# Designing a minibinder for a Lamin Tail Domain

The target is the Lamin Tail Domain from Clostridiaceae.

Target sequence: METATSNTGIVISDIDKVGEIVTIKNTSGVDVNLEGWTLVSVTGDQRYTFGDFVIKAGASITIASGKSEGDIKWCAANIWNNSGDDFGVLMDDKGSVFSSFED

Starting binder: SEERLMASLRRIARKMKRLAENPGDERAMRDILREIERLPSSEEFKEEFTRNFIRWWRRKRRKAAAKAAASQ

A model of the two together, with the target as the first chain:
Amino acid sequence: METATSNTGIVISDIDKVGEIVTIKNTSGVDVNLEGWTLVSVTGDQRYTFGDFVIKAGASITIASGKSEGDIKWCAANIWNNSGDDFGVLMDDKGSVFSSFED
Amino acid sequence: SEERLMASLRRIARKMKRLAENPGDERAMRDILREIERLPSSEEFKEEFTRNFIRWWRRKRRKAAAKAAASQ
């Protein structure tokens, strides 16, 4: 991994509130292992901690909750489609954060 | 600390919810910008959050304007 990519470029590209799907995109140009990273629903203070999972350069992955299915299943409970507006935070294993807002 | 950061983010979320109900409230918008700048986080995160917040706010203003026009 190149050290020049300290800004990882892994971002939340979409939160589908009704569909209970979060999309994360690797815009960095290098493969990244997400182990120890955390996806957070801020209003609900609900957290998913990634295990050993590599998101390839340029790829998008989906994290599903509720009744949805995706590349990763977080939980069976609704995380996003259960209250008013929320926003997601993606935290890496070094404390850096990235955000996305529901529409 | 993470706890302090999350408390600040939740406070911002509550203010954003109120701003979404009245997107033209520029005082509320500026107050949120001040809160973002005071986050106990890196400058890189504050810059990204600010960009996303402004984009979100402009989107809410466009929706409010379109709704008002449709009601004429």
């Amino acid at each position: 991994m190149e050290t020049a990519t300290s800004n990882t470029g892994i971002v939340i590209s979409d939160i589908d509130k009704v569909g209970e799907i979060v999309t994360i995109k690797n815009t960095s140009g290098v493969d990244v292992n997400l182990e120890g990273w955390t996806l957070v629903s801020v209003t609900g203070d609900q957290r998913y901690t990634f295990g050993d999972f590599v998101i390839k350069a340029g790829a998008s992955i989906t994290i599903a909750s509720g009744k949805s299915e995706g590349d990763i299943k977080w939980c069976a409970a609704n995380i996003w489609n259960n209250s008013g507006d929320d926003f997601g935070v993606l935290m890496d294993d070094k404390g850096s954060v990235f955000s996305s807002f529901e529409d | 600390s993470e706890e302090r950061l999350m408390a600040s983010l939740r406070r911002i979320a509550r203010k954003m919810k109120r701003l979404a109900e009245n997107p033209g409230d520029e005082r509320a918008m500026r107050d949120i910008l001040r809160e973002i700048e005071r986050l106990p986080s890196s400058e890189e995160f504050k810059e990204e959050f600010t960009r996303n917040f402004i984009r979100w706010w402009r989107r809410k203003r466009r929706k409010a304007a379109a709704k008002a026009a449709a009601s004429q």

All structures here are model-generated, and every effect on binding is predicted from those models rather than measured.

## 1. L9→F + W56→F

The binder's L9, in helix 1, rests against target F87, and its W56, in helix 3, against target F101. Where is this candidate predicted to stand relative to the incumbent, the best design so far?

Result: About level, so the starting design stays.

F9 adds target V42 and V89, F56 lies against target D85, and binder K63 loses its salt bridge to target D103. Gains and losses may cancel.

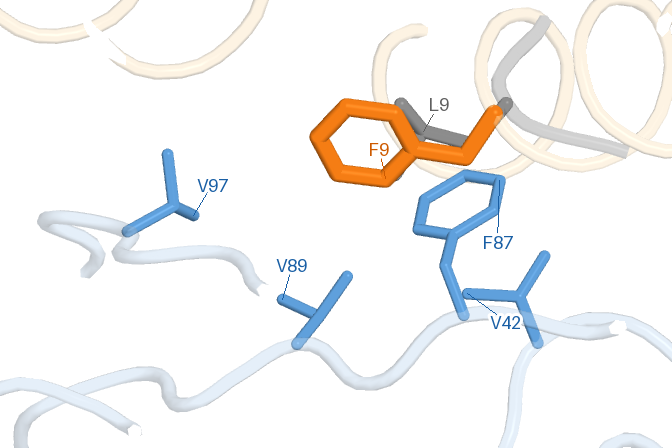
L9→F near target V42, F87, V89 and V97, with the old side chain gray, the new one orange and target residues blue. These views use one predicted model apiece and draw its polar contacts as dashes; only those that persist from model to model count as bonds in the text.

## 2. A20→V + K60→L

A20 in helix 1 grazes target D85, while K60 in helix 3 grazes target D85 and D103. If we can afford only improvements in predicted binding, does this pair qualify?

Result: It doesn't; predicted binding falls.

The model cannot place this candidate reliably. Greasy side chains probably make poor neighbours for these acids.

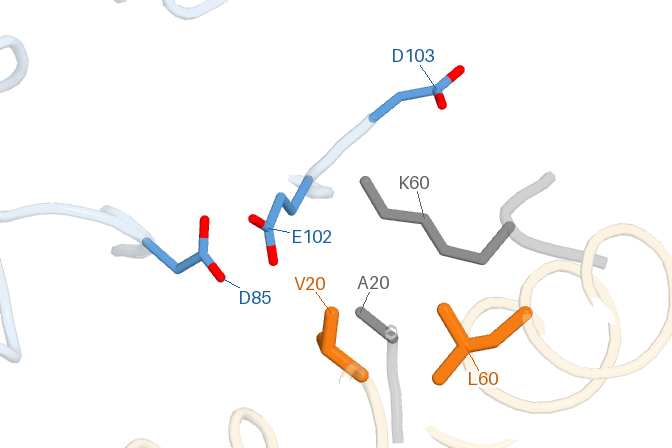
A20→V + K60→L near target D85, E102 and D103.

## 3. F45→A + F49→M + N52→S

In helix 3, F45 covers target V97, F98 and S99, and F49 meets target F87 and F101. N52 touches target F101 and hydrogen-bonds to the target's S99 backbone. Is complex formation predicted to be favoured or disfavoured?

Result: Favoured. This becomes the incumbent.

A45 and M49 make only glancing contact, and S52 keeps target F101. Meanwhile, binder L9 gains target V89 and binder I12 gains target F87. Trimming helix 3 may let helix 1 settle closer, though no single mutation can claim the credit.

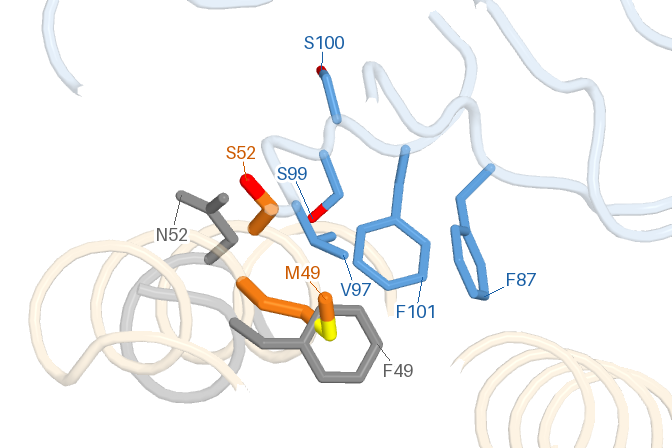
F49→M + N52→S near target F87, V97, S99, S100 and F101.

## 4. L5→S + F53→M

L5 in helix 1 leans on target V97, and F53 in helix 3 on target F101. How should this candidate compare with the incumbent?

Result: Ahead in predicted binding, and both mutations carry forward.

The binder shifts. S5 hydrogen-bonds to the target's G95 backbone, M53 meets target F87, and binder M6 gains target V40 and M91, while binder L9 and I12 leave target F87. A small hydroxyl plausibly suits the exposed backbone of that target loop.

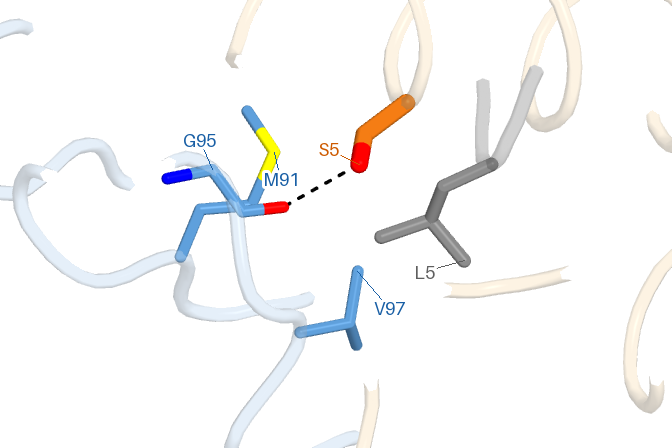
L5→S near target M91, G95 and V97.

## 5. M53→I + K60→F

M53 sits against target F87, and K60 now forms a salt bridge with target D85. Does this pair earn a place by improving predicted binding?

Result: No; predicted binding drops sharply.

I53 keeps target F87, but F60 only brushes target D85. Binder K63 takes over the salt bridge, while binder W56 loses its hydrogen bond to that acid. Disturbing this polar cluster is a likely cost.

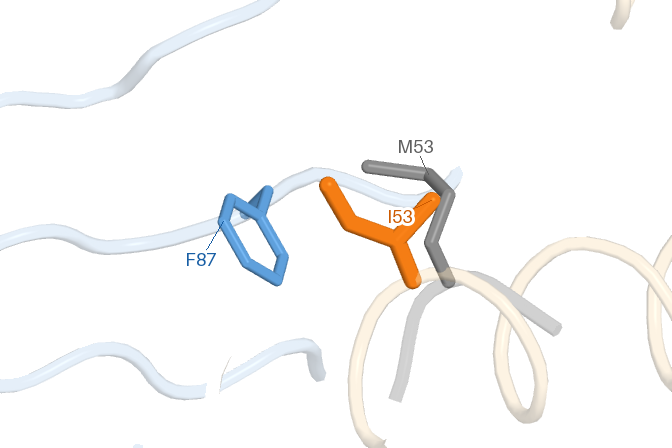
M53→I beside target F87.

## 6. L9→V + R10→A + W56→I

L9 touches target V42. Its neighbour R10 pairs with target D45, despite the like charge of target R47 nearby. W56 hydrogen-bonds to target D85 and lies against target F87 and E102. Do the predictions favour this complex?

Result: They strongly disfavour it.

No dependable arrangement emerges. Removing a salt bridge, a hydrogen bond and hydrophobic bulk together probably leaves too little to anchor the helices.

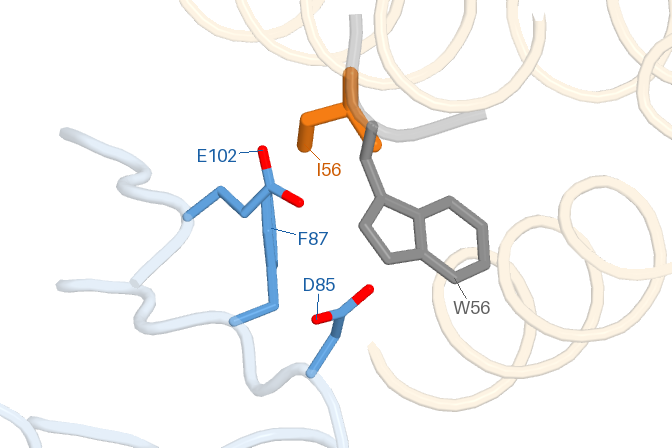
W56→I near target D85, F87 and E102.

## 7. S5→D + A45→L

S5 bonds to the target's G95 backbone, and A45 lightly touches target V97 and F98. Where does the modelled binding land?

Result: Far behind the incumbent.

The binder's position is uncertain. Aspartate normally cannot donate a hydrogen bond as serine does, and leucine may crowd the space alanine occupies.

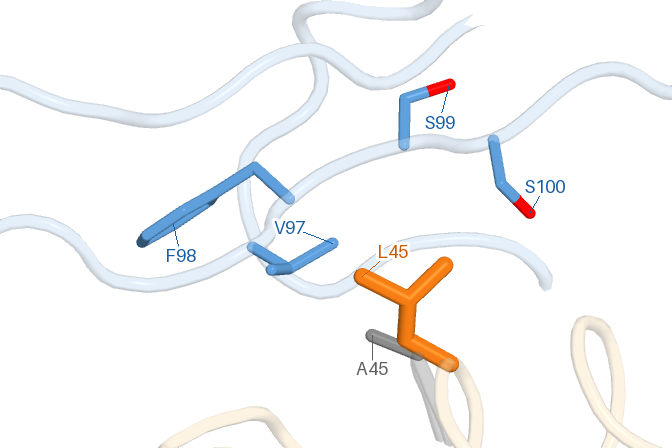
A45→L near target V97, F98, S99 and S100.

## 8. P40→N + E48→Q

P40, in the loop before helix 3, hydrogen-bonds through its backbone to target S96. E48, within that helix, skims target S100. Is this an improvement worth paying for?

Result: It isn't; predicted binding declines.

N40 makes a backbone-to-backbone bond with target V97, and Q48 skims target S99 and S100. These contacts hardly explain the decline, though losing proline may loosen the loop.

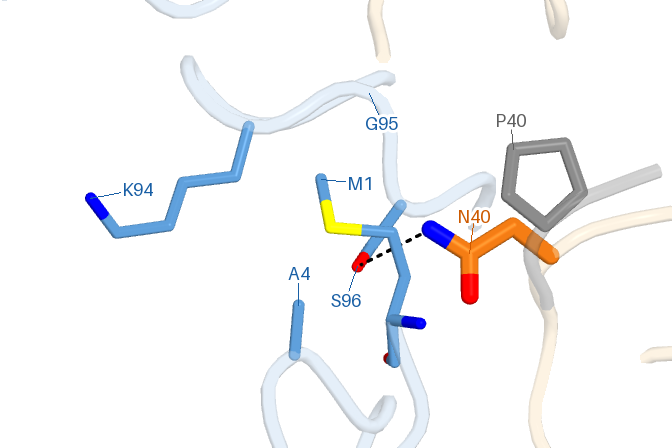
P40→N near target M1, A4, K94, G95 and S96.

## 9. S1→T + R10→F

S1, at the binder's tip, grazes target K94 and G95, while R10 holds target D45. Is association expected to become more or less favourable?

Result: Less favourable.

T1 behaves much like serine, but F10 scarcely reaches target D45. The missing salt bridge is the likelier cause.

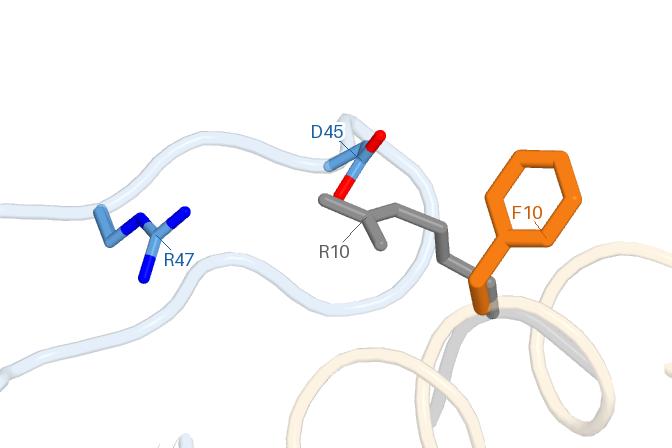
R10→F near target D45 and R47.

## 10. S1→T + S41→H + S52→K

S1 is peripheral, loop residue S41 hydrogen-bonds to the target's V97 backbone, and S52 touches target F87. Ahead of the incumbent, behind or level?

Result: Far behind in predicted binding.

The model finds no convincing placement. Histidine may be too bulky for serine's backbone bond, and lysine brings charge against an aromatic ring.

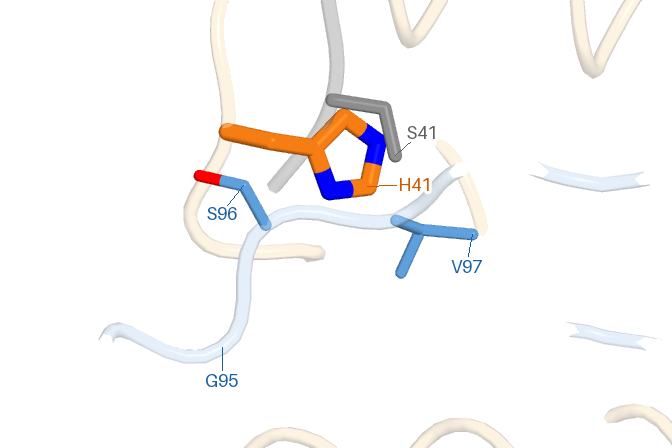
S41→H near target G95, S96 and V97.

## 11. S5→F + M49→L + S52→Q

S5 bonds to target G95, M49 rests on target S100, and S52 on target F87. Does this trio qualify as an improvement?

Result: It doesn't; expected binding falls steeply.

How it would dock is unresolved. Phenylalanine cannot supply serine's hydrogen bond, but either helix 3 mutation could also contribute.

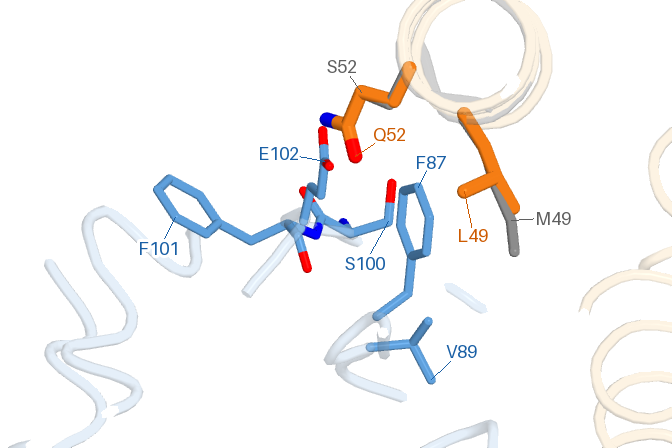
S52→Q + M49→L, overlaid on the earlier design's pose, near target F87, V89, S100, F101 and E102.

## 12. S5→W + S52→L

Here the serines beside target G95 and F87 both become large and hydrophobic. Does that help or hinder the modelled complex?

Result: It hinders it greatly.

W5 contacts target T38, M91 and G95, and L52 contacts target S100 and F101. However, binder E2 loses its salt bridge to target R47, and binder K17 and S41 lose their bonds to the target's backbone at T43 and V97. The added bulk seems to displace polar anchors.

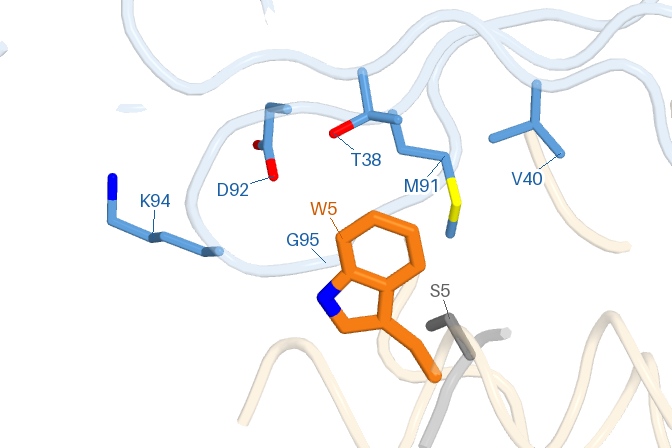
S5→W near target T38, V40, M91, D92, K94 and G95.

## 13. E3→L + R59→E + K60→M

All three form salt bridges: E3 in helix 1 with target R47, and R59 and K60 in helix 3 with target E102 and D85 respectively. Where does this candidate stand?

Result: Far behind the incumbent in predicted binding.

L3 and E59 keep no stable contact, M60 merely brushes target D85, and binder W56 leaves target F87. Lost charge pairing probably dominates, with E59 also putting an acid near acids.

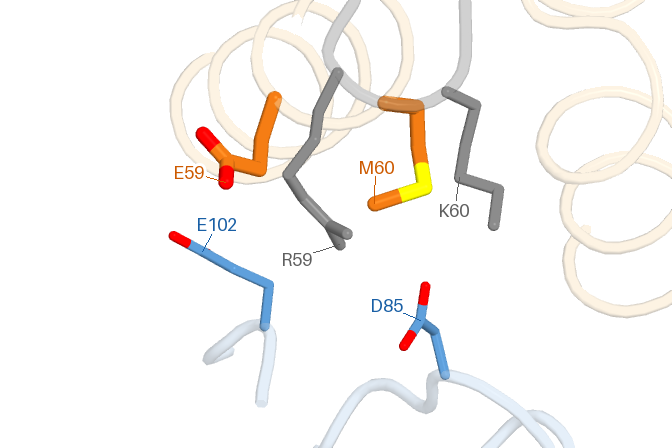
R59→E + K60→M near target D85 and E102.

## 14. R10→K + M49→K

R10 pairs with target D45, and M49 lies against target S100. Do two lysines buy better predicted binding?

Result: No; it is much worse.

The model settles on no trustworthy complex. Lysine keeps the charge at 10 but lacks arginine's reach, and a charge at 49 may be costly near the target's hydrophobic strands.

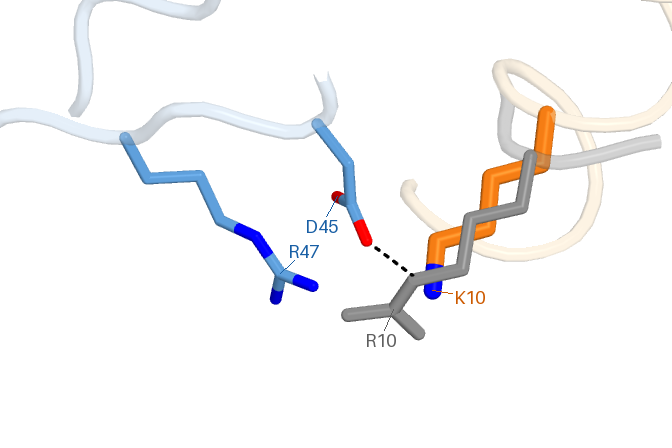
R10→K near target D45 and R47.

## 15. M49→F + S52→N

M49 touches target S100 and S52 touches target F87; both return to their starting identities. Is complex formation predicted to gain or suffer?

Result: It gains, and this candidate takes over as incumbent.

F49 spans target V89 and S100. N52 keeps target F87 and hydrogen-bonds to the backbone and side chain of target S100, whose backbone binder E48 also engages. The shifted pose apparently suits these residues. It also suggests that F45→A was the useful part of candidate 3, although that mutation is never tested alone.

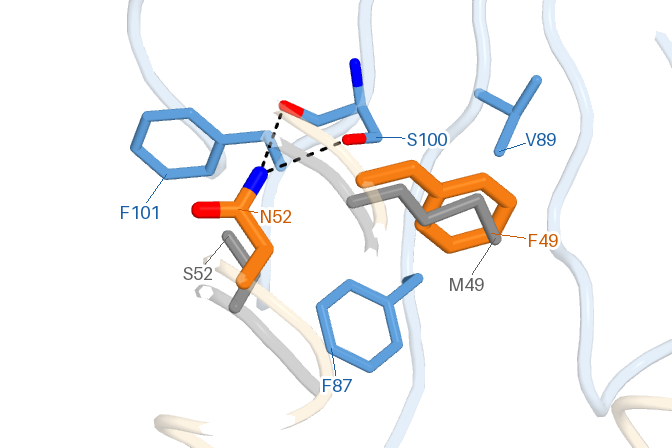
S52→N + M49→F near target F87, V89, S100 and F101.

## 16. E48→A + F49→H

E48 now bonds to the target's S100 backbone, and F49 covers target V89 and S100. How does this pair compare with the incumbent?

Result: It trails far behind in the predictions.

A48 loses contact. H49 hydrogen-bonds to target S100 and E102 and touches target F87, but leaves target V89. The new bonds evidently do not make up for the lost glutamate bond and hydrophobic cover.

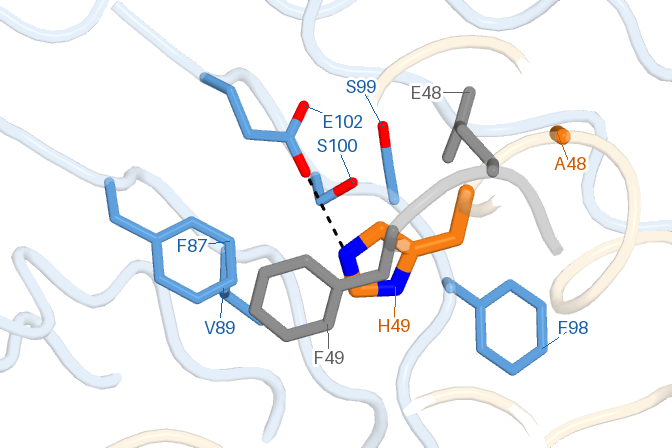
F49→H + E48→A near target F87, V89, F98, S99, S100 and E102.

## 17. R10→F + S41→N

R10 pairs with target D45, while S41 touches target V97 and bonds to its backbone. Does this candidate merit the expense?

Result: It doesn't; computed binding drops a long way.

N41 preserves the backbone bond and adds target S96. F10 lies against target D45 without a salt bridge. As in candidate 9, suspicion falls on losing arginine.

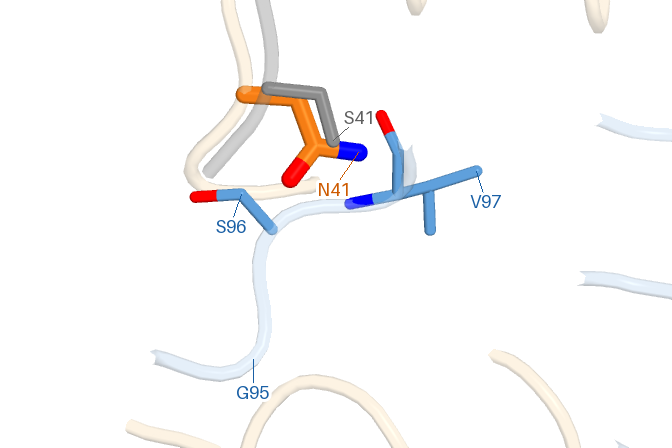
S41→N near target G95, S96 and V97.

## 18. M6→I + E21→K

In helix 1, M6 contacts target V40, R47 and M91, while E21 has no lasting target contact. Is the modelled complex favoured or disfavoured?

Result: Favoured, and both mutations are kept.

I6 retains target R47 and M91, and K21 stays unengaged. Binder K17 gains contact with target T43, while binder E2 loses its salt bridge. The contacts offer no clear explanation, though swapping an acid for a base may suit this acidic target at longer range.

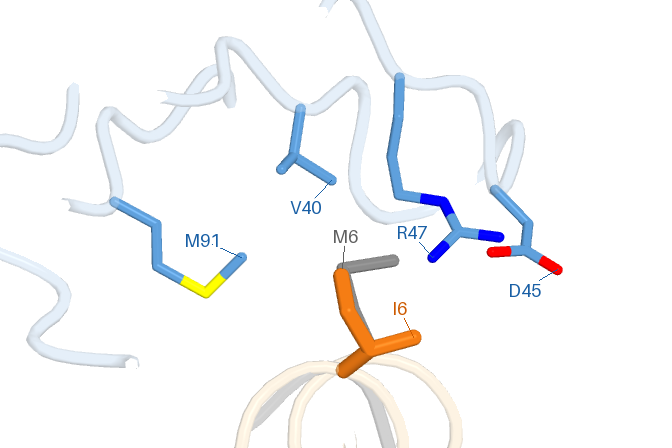
M6→I near target V40, D45, R47 and M91.

## What does this target want?

Candidate 18 is the best overall. It carries L5→S + M6→I + E21→K + F45→A + F53→M and is predicted to bind far better than the start, with a confidently modelled interface.

Final binder: SEERSIASLRRIARKMKRLAKNPGDERAMRDILREIERLPSSEEAKEEFTRNMIRWWRRKRRKAAAKAAASQ

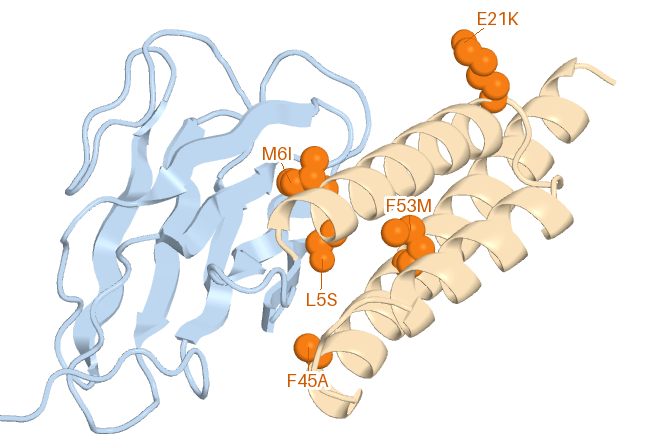
The final complex, with the target pale blue, the binder pale orange and side chains that differ from the start as orange spheres.

The predictions favour a hydrophobic centre, with binder F49, M53 and W56 around target F87, and binder I6 and L9 against target M91 and V40. Beside it, they favour hydrogen bonds to exposed target backbone: binder S5 to G95, S41 to V97, and E48 and N52 to S100. At the rim they favour positive charges, with binder R10, R59 and K60 meeting target D45, E102 and D85.

Since mutations always come in groups, individual preferences remain inferences. The predictions argue for keeping binder positions 5 and 45 small, and against replacing R10, putting lysine or histidine at 49, or trading the rim's salt bridges for hydrophobic side chains.